Researcher: The target is ribosomal silencing factor RsfS.

Target sequence: METIEKAKMLFNILNERKAVDPVLIEVTGITSIADYFIIASGSSTRQVQAITRHLEKRMREAGIKPLGIEGEQNAQWVLMDYGDVIIHIFYEDVRKFYDLEGLWVDAPRLEAKDLP

Starting binder: SLKEYFEAEKLVNEALDKAAATDDKEELIRIIDDTIKKLEEKAKKGNKQARMMILLLRARGKVVERKFDQ

The two are predicted to dock like this:
């Protein structure tokens, strides 16, 4: 599956599960660890866990496994590593503290309407 | 800052390269643990990006460890 198609699938599933303020950032050529970061939050740790489980289930149904998932138990900051796409699901307050998005101010942002 | 990001990224990339090159599971675990310790020190000094890299290294380190499964 092409990277942008995987990123679109992940982003759409986050919107289905009503993840808070999902952002899709293209980081190709800027960092070595991925082509896309997806950042979203849940309003509670329970919601962060539910979003994580839903995303993993939907991707597994599409035949796609993550390389790894970290932080799900505490659900303050969940990292889901799909290789060339990395998903960050934060509890809202933790998202503001780390401001991961602010690091990439110059990188393109994509929205659902911008995807093929 | 981007400087702090790339400092932490370099540590992770070097650790994963070393871990991929080793044939010894105990050495692989030591490489990952030592790198996490370095990243934790950076995080204590305010490098917020080091926390991301700890999570990433744990996720990707597990993939490299699978080469010793059976």
């Amino acid at each position: 599956m092409e990277t942008i198609e995987k990123a679109k699938m992940l982003f759409n599933i986050l919107n289905e599960r009503k993840a808070v303020d999902p952002v899709l950032i293209e980081v190709t050529g800027i960092t070595s660890i991925a082509d896309y970061f997806i950042i979203a939050s849940g309003s509670s740790t329970r919601q962060v866990q539910a979003i994580t489980r839903h995303l993993e289930k939907r991707m597994r149904e599409a035949g796609i496994k993550p390389l790894g998932i970290e932080g799900e138990q505490n659900a303050q900051w969940v990292l889901m590593d799909y290789g060339d796409v990395i998903i960050h699901i934060f509890y809202e307050d933790v998202r503001k503290f780390y401001d991961l998005e602010g690091l990439w101010v110059d990188a393109p942002r994509l929205e659902a309407k911008d995807l093929p | 800052s981007l400087k702090e990001y790339f400092e932490a990224e370099k540590l992770v990339n070097e650790a994963l390269d070393k871990a991929a090159a080793t044939d010894d599971k105990e050495e692989l675990i030591r490489i990952i643990d030592d790198t996490i310790k370095k990243l934790e020190e950076k995080a204590k000094k305010g490098n917020k990006q080091a926390r991301m890299m700890i999570l990433l290294l744990r996720a990707r380190g597990k993939v490299v460890e699978r080469k010793f499964d059976q």

Modeller: All structures and binding outcomes here are computed, and none is measured.

Researcher: True or false: Gln49→Pro with Arg51→Pro would boost the binder's affinity.

Modeller: True, predicted affinity goes up, and this variant becomes the running best. Early in binder helix 3, Pro49 keeps glutamine's contact with target Leu103, while Pro51 retains target Tyr98 but loses Trp77. Proline often suits a helix's first turn and may stiffen this one, though neither mutation can be credited alone.

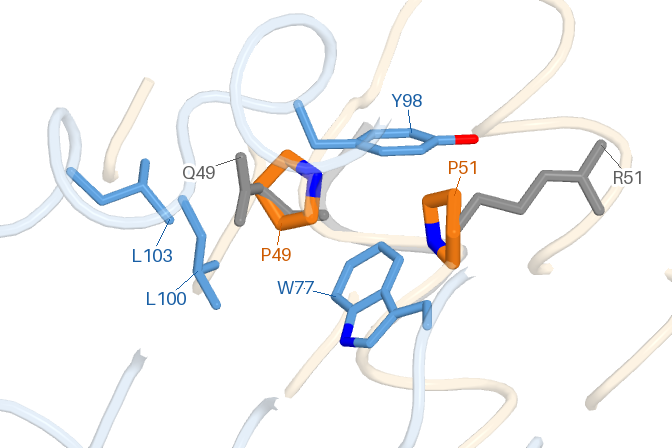
Gln49→Pro and Arg51→Pro near target Trp77, Tyr98 and Leu103, with old side chains gray, new ones orange and target residues blue. In every panel, a dashed line is a polar contact in that particular model; the discussion ignores those that don't recur across predictions.

Researcher: Categorise Glu9→His with Met53→Tyr: affinity-enhancing, affinity-reducing or affinity-neutral.

Modeller: Strongly affinity-reducing, by prediction. Glu9, in binder helix 1, hydrogen-bonds to target Thr31 and Ser32, and Met53, in helix 3, grazes target Ile33. The variant cannot be placed reliably on the target, so its contacts are unknown, and either mutation could be responsible.

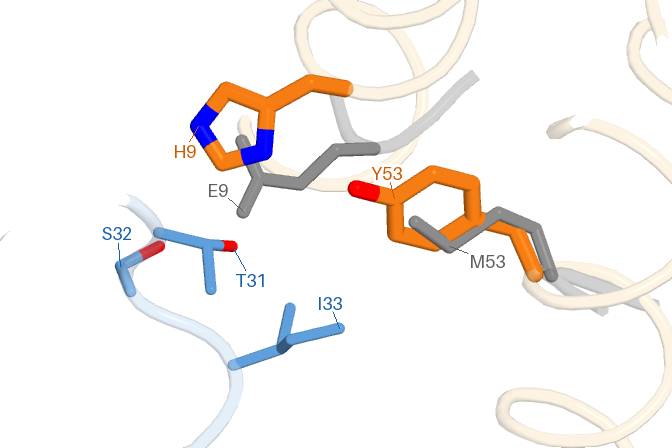
Glu9→His and Met53→Tyr beside target Thr31, Ser32 and Ile33.

Researcher: Should Leu55→Pro be considered a downgrade from the running best?

Modeller: Yes, a large predicted downgrade. Leu55, in binder helix 3, rests against target Glu70, Trp77 and Leu79, and proline loses Trp77. Lacking a backbone amide hydrogen, proline probably also distorts the helix this far in.

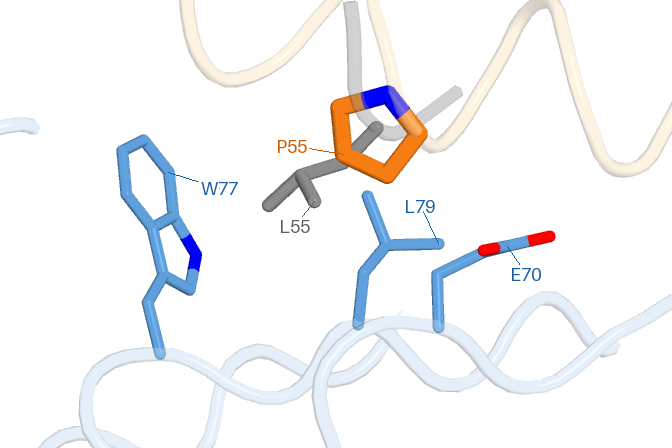
Leu55→Pro facing target Glu70, Trp77 and Leu79.

Researcher: True or false: Ala59→Val would raise affinity.

Modeller: True, modelled affinity rises, and Val59 joins the prolines in the running best. From binder helix 3, alanine touches only target Gly68, whereas valine also reaches Leu67, Glu70 and Asp81. It plausibly fills the space over the glycine, outweighing packing lost by binder Met52 and Arg60.

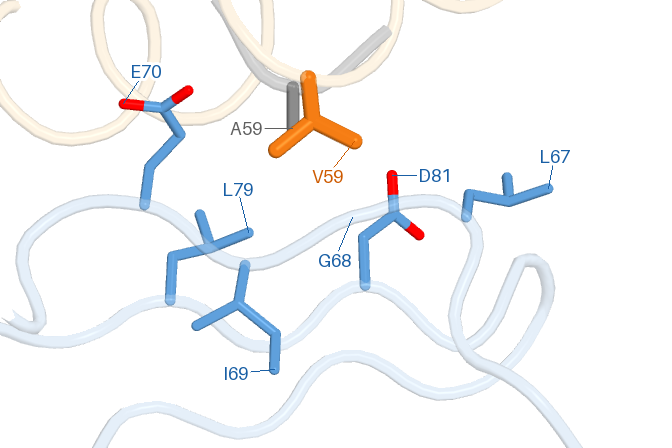
Ala59→Val among target Leu67, Gly68, Glu70 and Asp81.

Researcher: Is Phe6→Ile affinity-enhancing, reducing or neutral?

Modeller: Affinity-reducing in the prediction. Phe6, in binder helix 1, only brushes target Ile30, and isoleucine makes no lasting contact. Binder Leu2 also leaves target Leu103 and Trp104. The ring may help seat helix 1, but the contacts do not establish the cause.

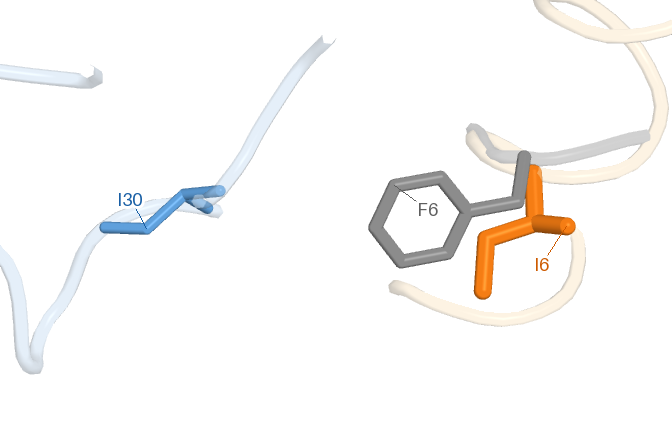
Phe6→Ile near target Ile30.

Researcher: Is Lys44→Ala with Lys62→Arg a downgrade?

Modeller: No, essentially a lateral move in predicted affinity, so neither is kept. Position 44, in binder helix 2, has no stable target contact either way. In helix 3, Arg62 preserves lysine's positive charge and its salt bridge to target Glu70.

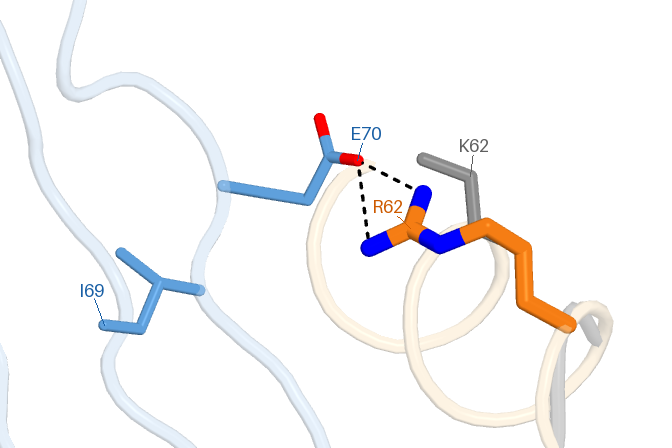
Lys62→Arg beside target Ile69 and Glu70.

Researcher: True or false: Arg58→Lys would strengthen binding.

Modeller: False; computed affinity stays level, and Arg58 remains. Both residues lean from binder helix 3 onto target Glu70, suggesting that either long, positive side chain suits this acidic neighbour.

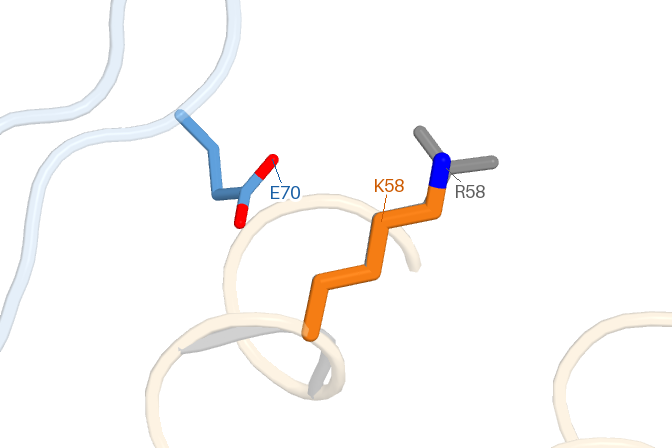
Arg58→Lys next to target Glu70.

Researcher: How would you categorise Glu9→Phe?

Modeller: Sharply affinity-reducing, as modelled. Phenylalanine lies against target Ile33 but cannot reproduce glutamate's hydrogen bonds to Thr31 and Ser32, including the Ser32 backbone. Binder Asn13 also loses its bond to target Ser32, and binder Pro49 leaves target Leu103. This target loop seems to need a polar partner here.

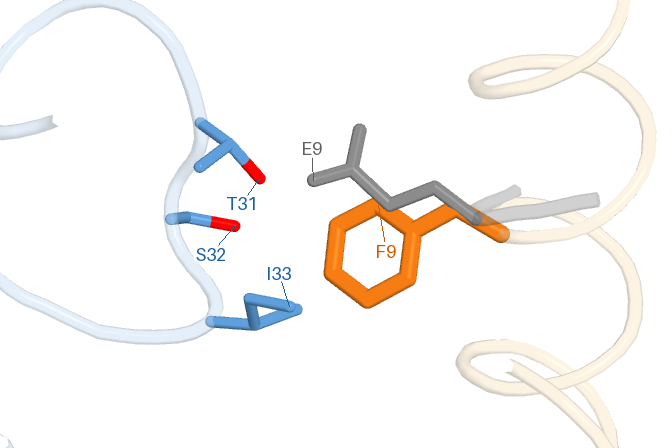
Glu9→Phe at target Thr31, Ser32 and Ile33.

Researcher: Would Lys48→Ile be a step down from the running best?

Modeller: Yes, a steep predicted drop. Lys48, in the binder loop before helix 3, lies along target Phe97 and Tyr98 and hydrogen-bonds to the Phe97 backbone. Shorter, branched isoleucine may fit those rings poorly, but the variant has no dependable bound arrangement to confirm that.

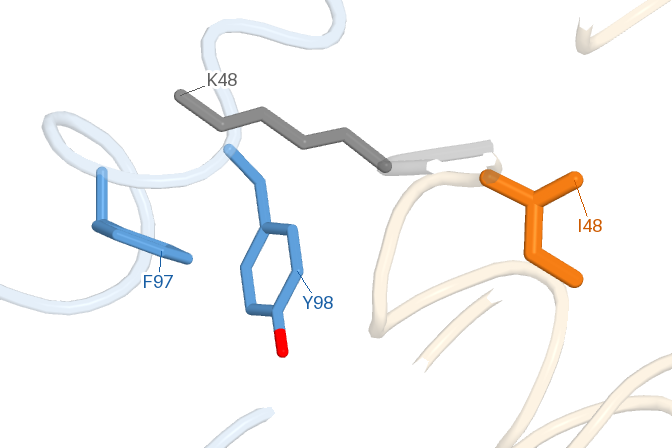
Lys48→Ile, with the variant overlaid on the earlier design's pose, near target Phe97 and Tyr98.

Researcher: True or false: Met52→Gln would boost affinity.

Modeller: False; expected affinity holds steady, so Met52 stays. From binder helix 3, both residues nestle against target Trp77, His88 and Leu100, and glutamine adds a hydrogen bond to His88. The cost of stripping water from its amide may cancel that gain.

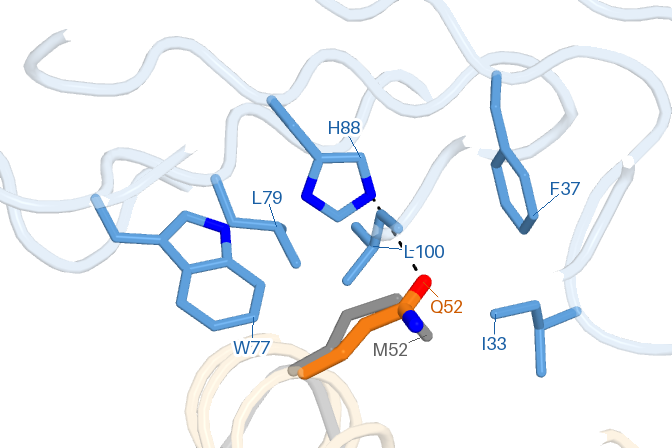
Met52→Gln among target Trp77, His88 and Leu100.

Researcher: Categorise Tyr5→Val: enhancing, reducing or neutral.

Modeller: Affinity-neutral by prediction, and not carried forward. Tyr5, in binder helix 1, hydrogen-bonds to target Thr31 and contacts Thr31, Leu103 and Trp104; valine keeps only Trp104. Binder Leu2 loses its packing, and binder Lys48 its hydrogen bond. New contacts may compensate, as binder Lys48, Met52 and Met53 meet target Leu103, Phe37 and Ile33, respectively.

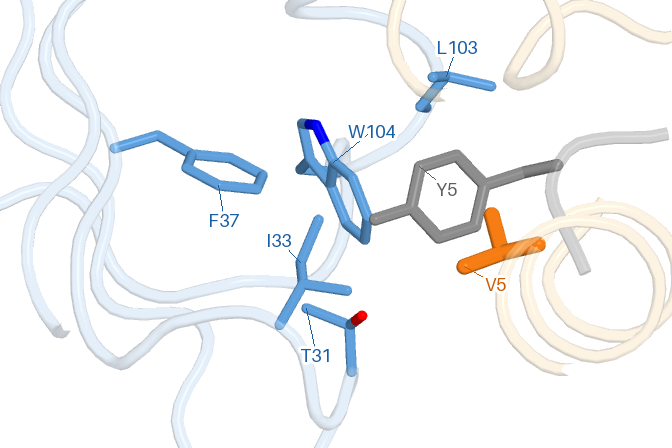
Tyr5→Val near target Thr31, Leu103 and Trp104.

Researcher: Should Arg60→Pro count as a downgrade?

Modeller: Yes, a predicted downgrade. Arg60, in binder helix 3, forms a salt bridge with target Asp81 and hydrogen-bonds to the backbone of target Ile33 and Gly83. Proline merely skims target Leu67, Gly68 and Glu70. Binder Val59, Lys62 and Val63 lose contacts while binder Gly61 gains a backbone hydrogen bond to target Leu67, suggesting that the helix shifts.

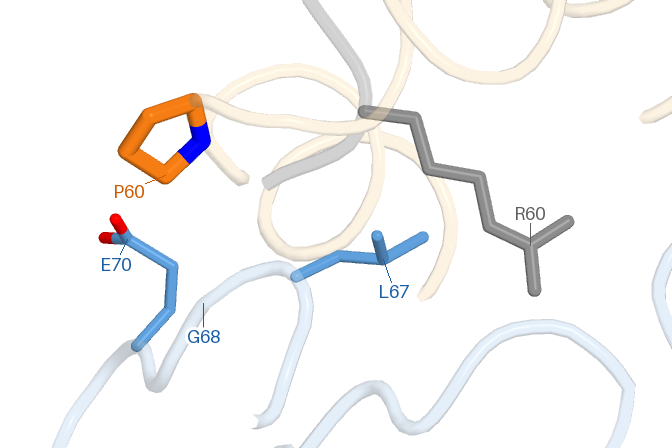
Arg60→Pro, with the old binder overlaid on the new pose, near target Leu67, Gly68 and Glu70.

Researcher: True or false: Glu9→Lys with Leu55→Thr would improve affinity.

Modeller: False; predicted affinity falls a long way. Binder Lys9 bonds to target Ser32 and touches Ile33, but loses the bonds to Thr31 and the Ser32 backbone. Binder Thr55 no longer reaches target Trp77, and binder Asn13 and Lys48 lose contacts too. The charge reversal, the shorter side chain or both could be responsible.

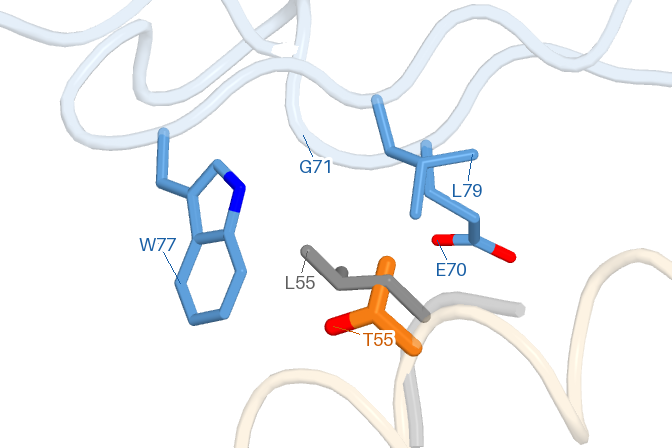
Leu55→Thr facing target Glu70, Trp77 and Leu79.

Researcher: Which category fits Lys42→Leu with Leu55→Lys?

Modeller: Affinity-neutral, as computed, so the running best stands. Position 42, in binder helix 2, makes no persistent target contact with either residue. Binder Lys55 keeps leucine's contacts with target Glu70, Trp77 and Leu79 and hydrogen-bonds to the Trp77 backbone. Its long carbon stem probably stands in for leucine.

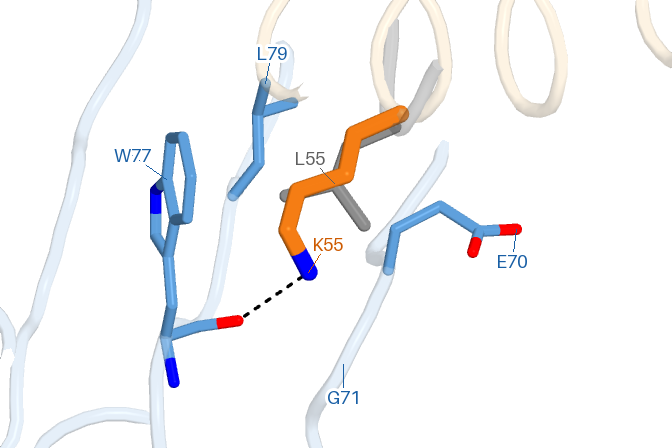
Leu55→Lys beside target Glu70, Trp77 and Leu79.

Researcher: Is Val59→Arg a downgrade from the running best?

Modeller: Yes, a large one in the prediction. Arginine gains target Ile69 and a salt bridge to Glu70, but gives up Leu67 and Asp81, while binder Lys62 loses its own bridge to Glu70. Arginine is probably too large to sit where valine does.

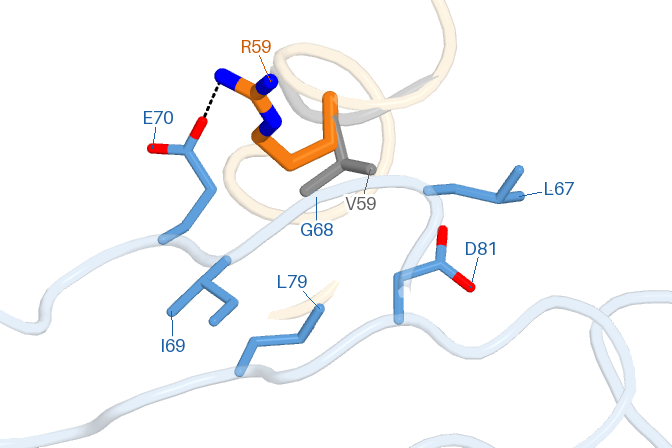
Val59→Arg among target Leu67, Gly68, Ile69, Glu70 and Asp81.

Researcher: True or false: Leu55→Lys with Arg66→Glu would tighten binding.

Modeller: False; modelled affinity stays level, and neither is adopted. Binder Lys55 again keeps the packing and bonds to the backbone of target Trp77. Late in binder helix 3, Glu66 loses arginine's faint touch on target Leu67. The bridge from binder Lys62 to target Glu70 also disappears, so it may be dispensable.

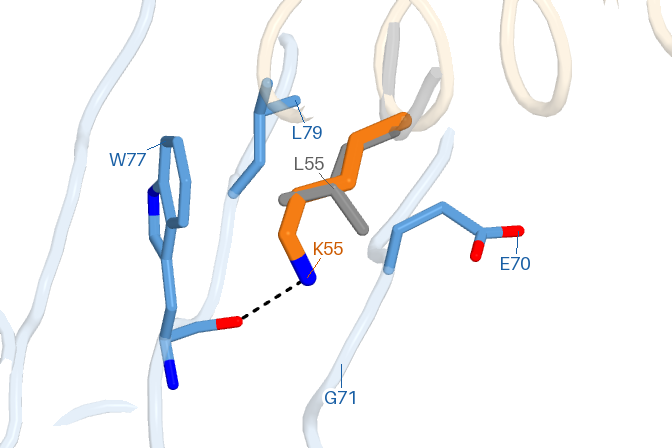
Leu55→Lys near target Glu70, Gly71, Trp77 and Leu79.

Researcher: Categorise Met52→Gln with Leu56→Val.

Modeller: Predicted to be affinity-neutral, leaving the running best unchanged. Binder Gln52 again bonds to target His88, though it loses Leu100. In binder helix 3, Val56 keeps leucine's contact with target Ile33, which binder Met53 now meets too, perhaps offsetting the smaller side chain.

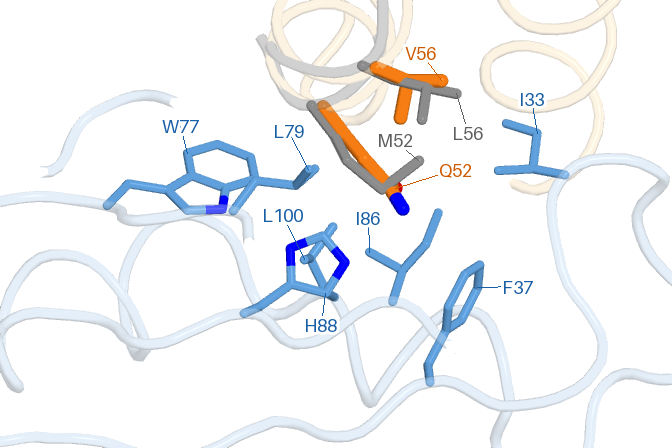
Met52→Gln and Leu56→Val near target Ile33, Trp77, His88 and Leu100.

Researcher: Should Leu56→Val with Lys62→Arg be considered a downgrade?

Modeller: No, a predicted sideways move, and neither is kept. Binder Val56 now only grazes target Ile33, Leu79 and Ile86, but binder Met53 again settles against Ile33, possibly compensating. Binder Arg62 maintains the salt bridge to target Glu70.

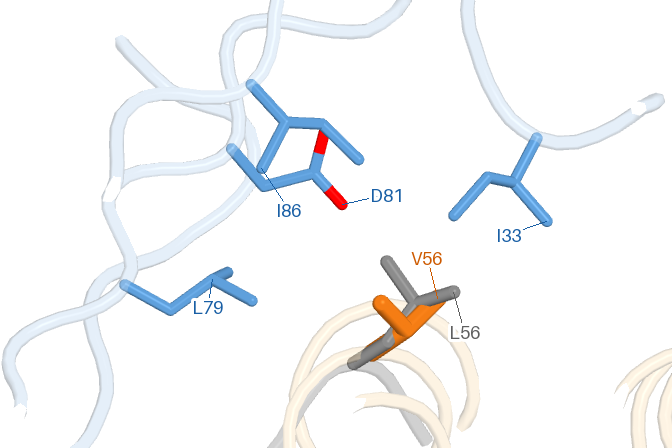
Leu56→Val near target Ile33, Leu79 and Ile86.

Researcher: Which design is best overall?

Modeller: The one carrying Gln49→Pro, Arg51→Pro and Ala59→Val. It is predicted to bind far better than the start, with a confidently modelled interface.

Final binder: SLKEYFEAEKLVNEALDKAAATDDKEELIRIIDDTIKKLEEKAKKGNKPAPMMILLLRVRGKVVERKFDQ

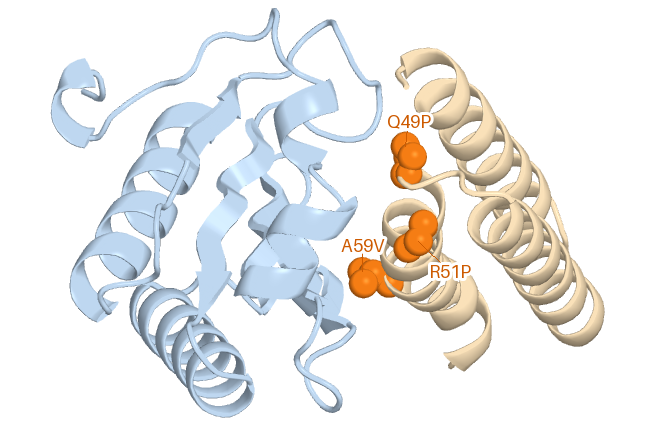
The final complex, with the target pale blue, the binder pale orange and side chains that differ from the start as orange spheres.

Researcher: What does this target want from a binder?

Modeller: The predictions favor a helix laid across the target's strands, with polar anchors on the neighbouring loops. Binder position 59 does best with a compact hydrophobic side chain over target Gly68, valine beating both alanine and arginine. Binder position 55 seems to need enough length to reach target Trp77, as leucine and lysine do. The favored anchors are binder Glu9 at target Thr31 and Ser32, binder Lys48 along target Phe97 and Tyr98, and binder Arg60 at target Asp81. Binder Phe6 is also preferred to isoleucine, despite little direct contact.

Binder positions 5, 52, 56, 58 and 62 tolerate the substitutions tried, and extra hydrogen bonds at 52 or 55 bring no clear predicted gain. The predictions favor the proline pair at the start of helix 3, and argue against proline deeper in it, arginine at 59, isoleucine at 48 and giving up Glu9's hydrogen bonds.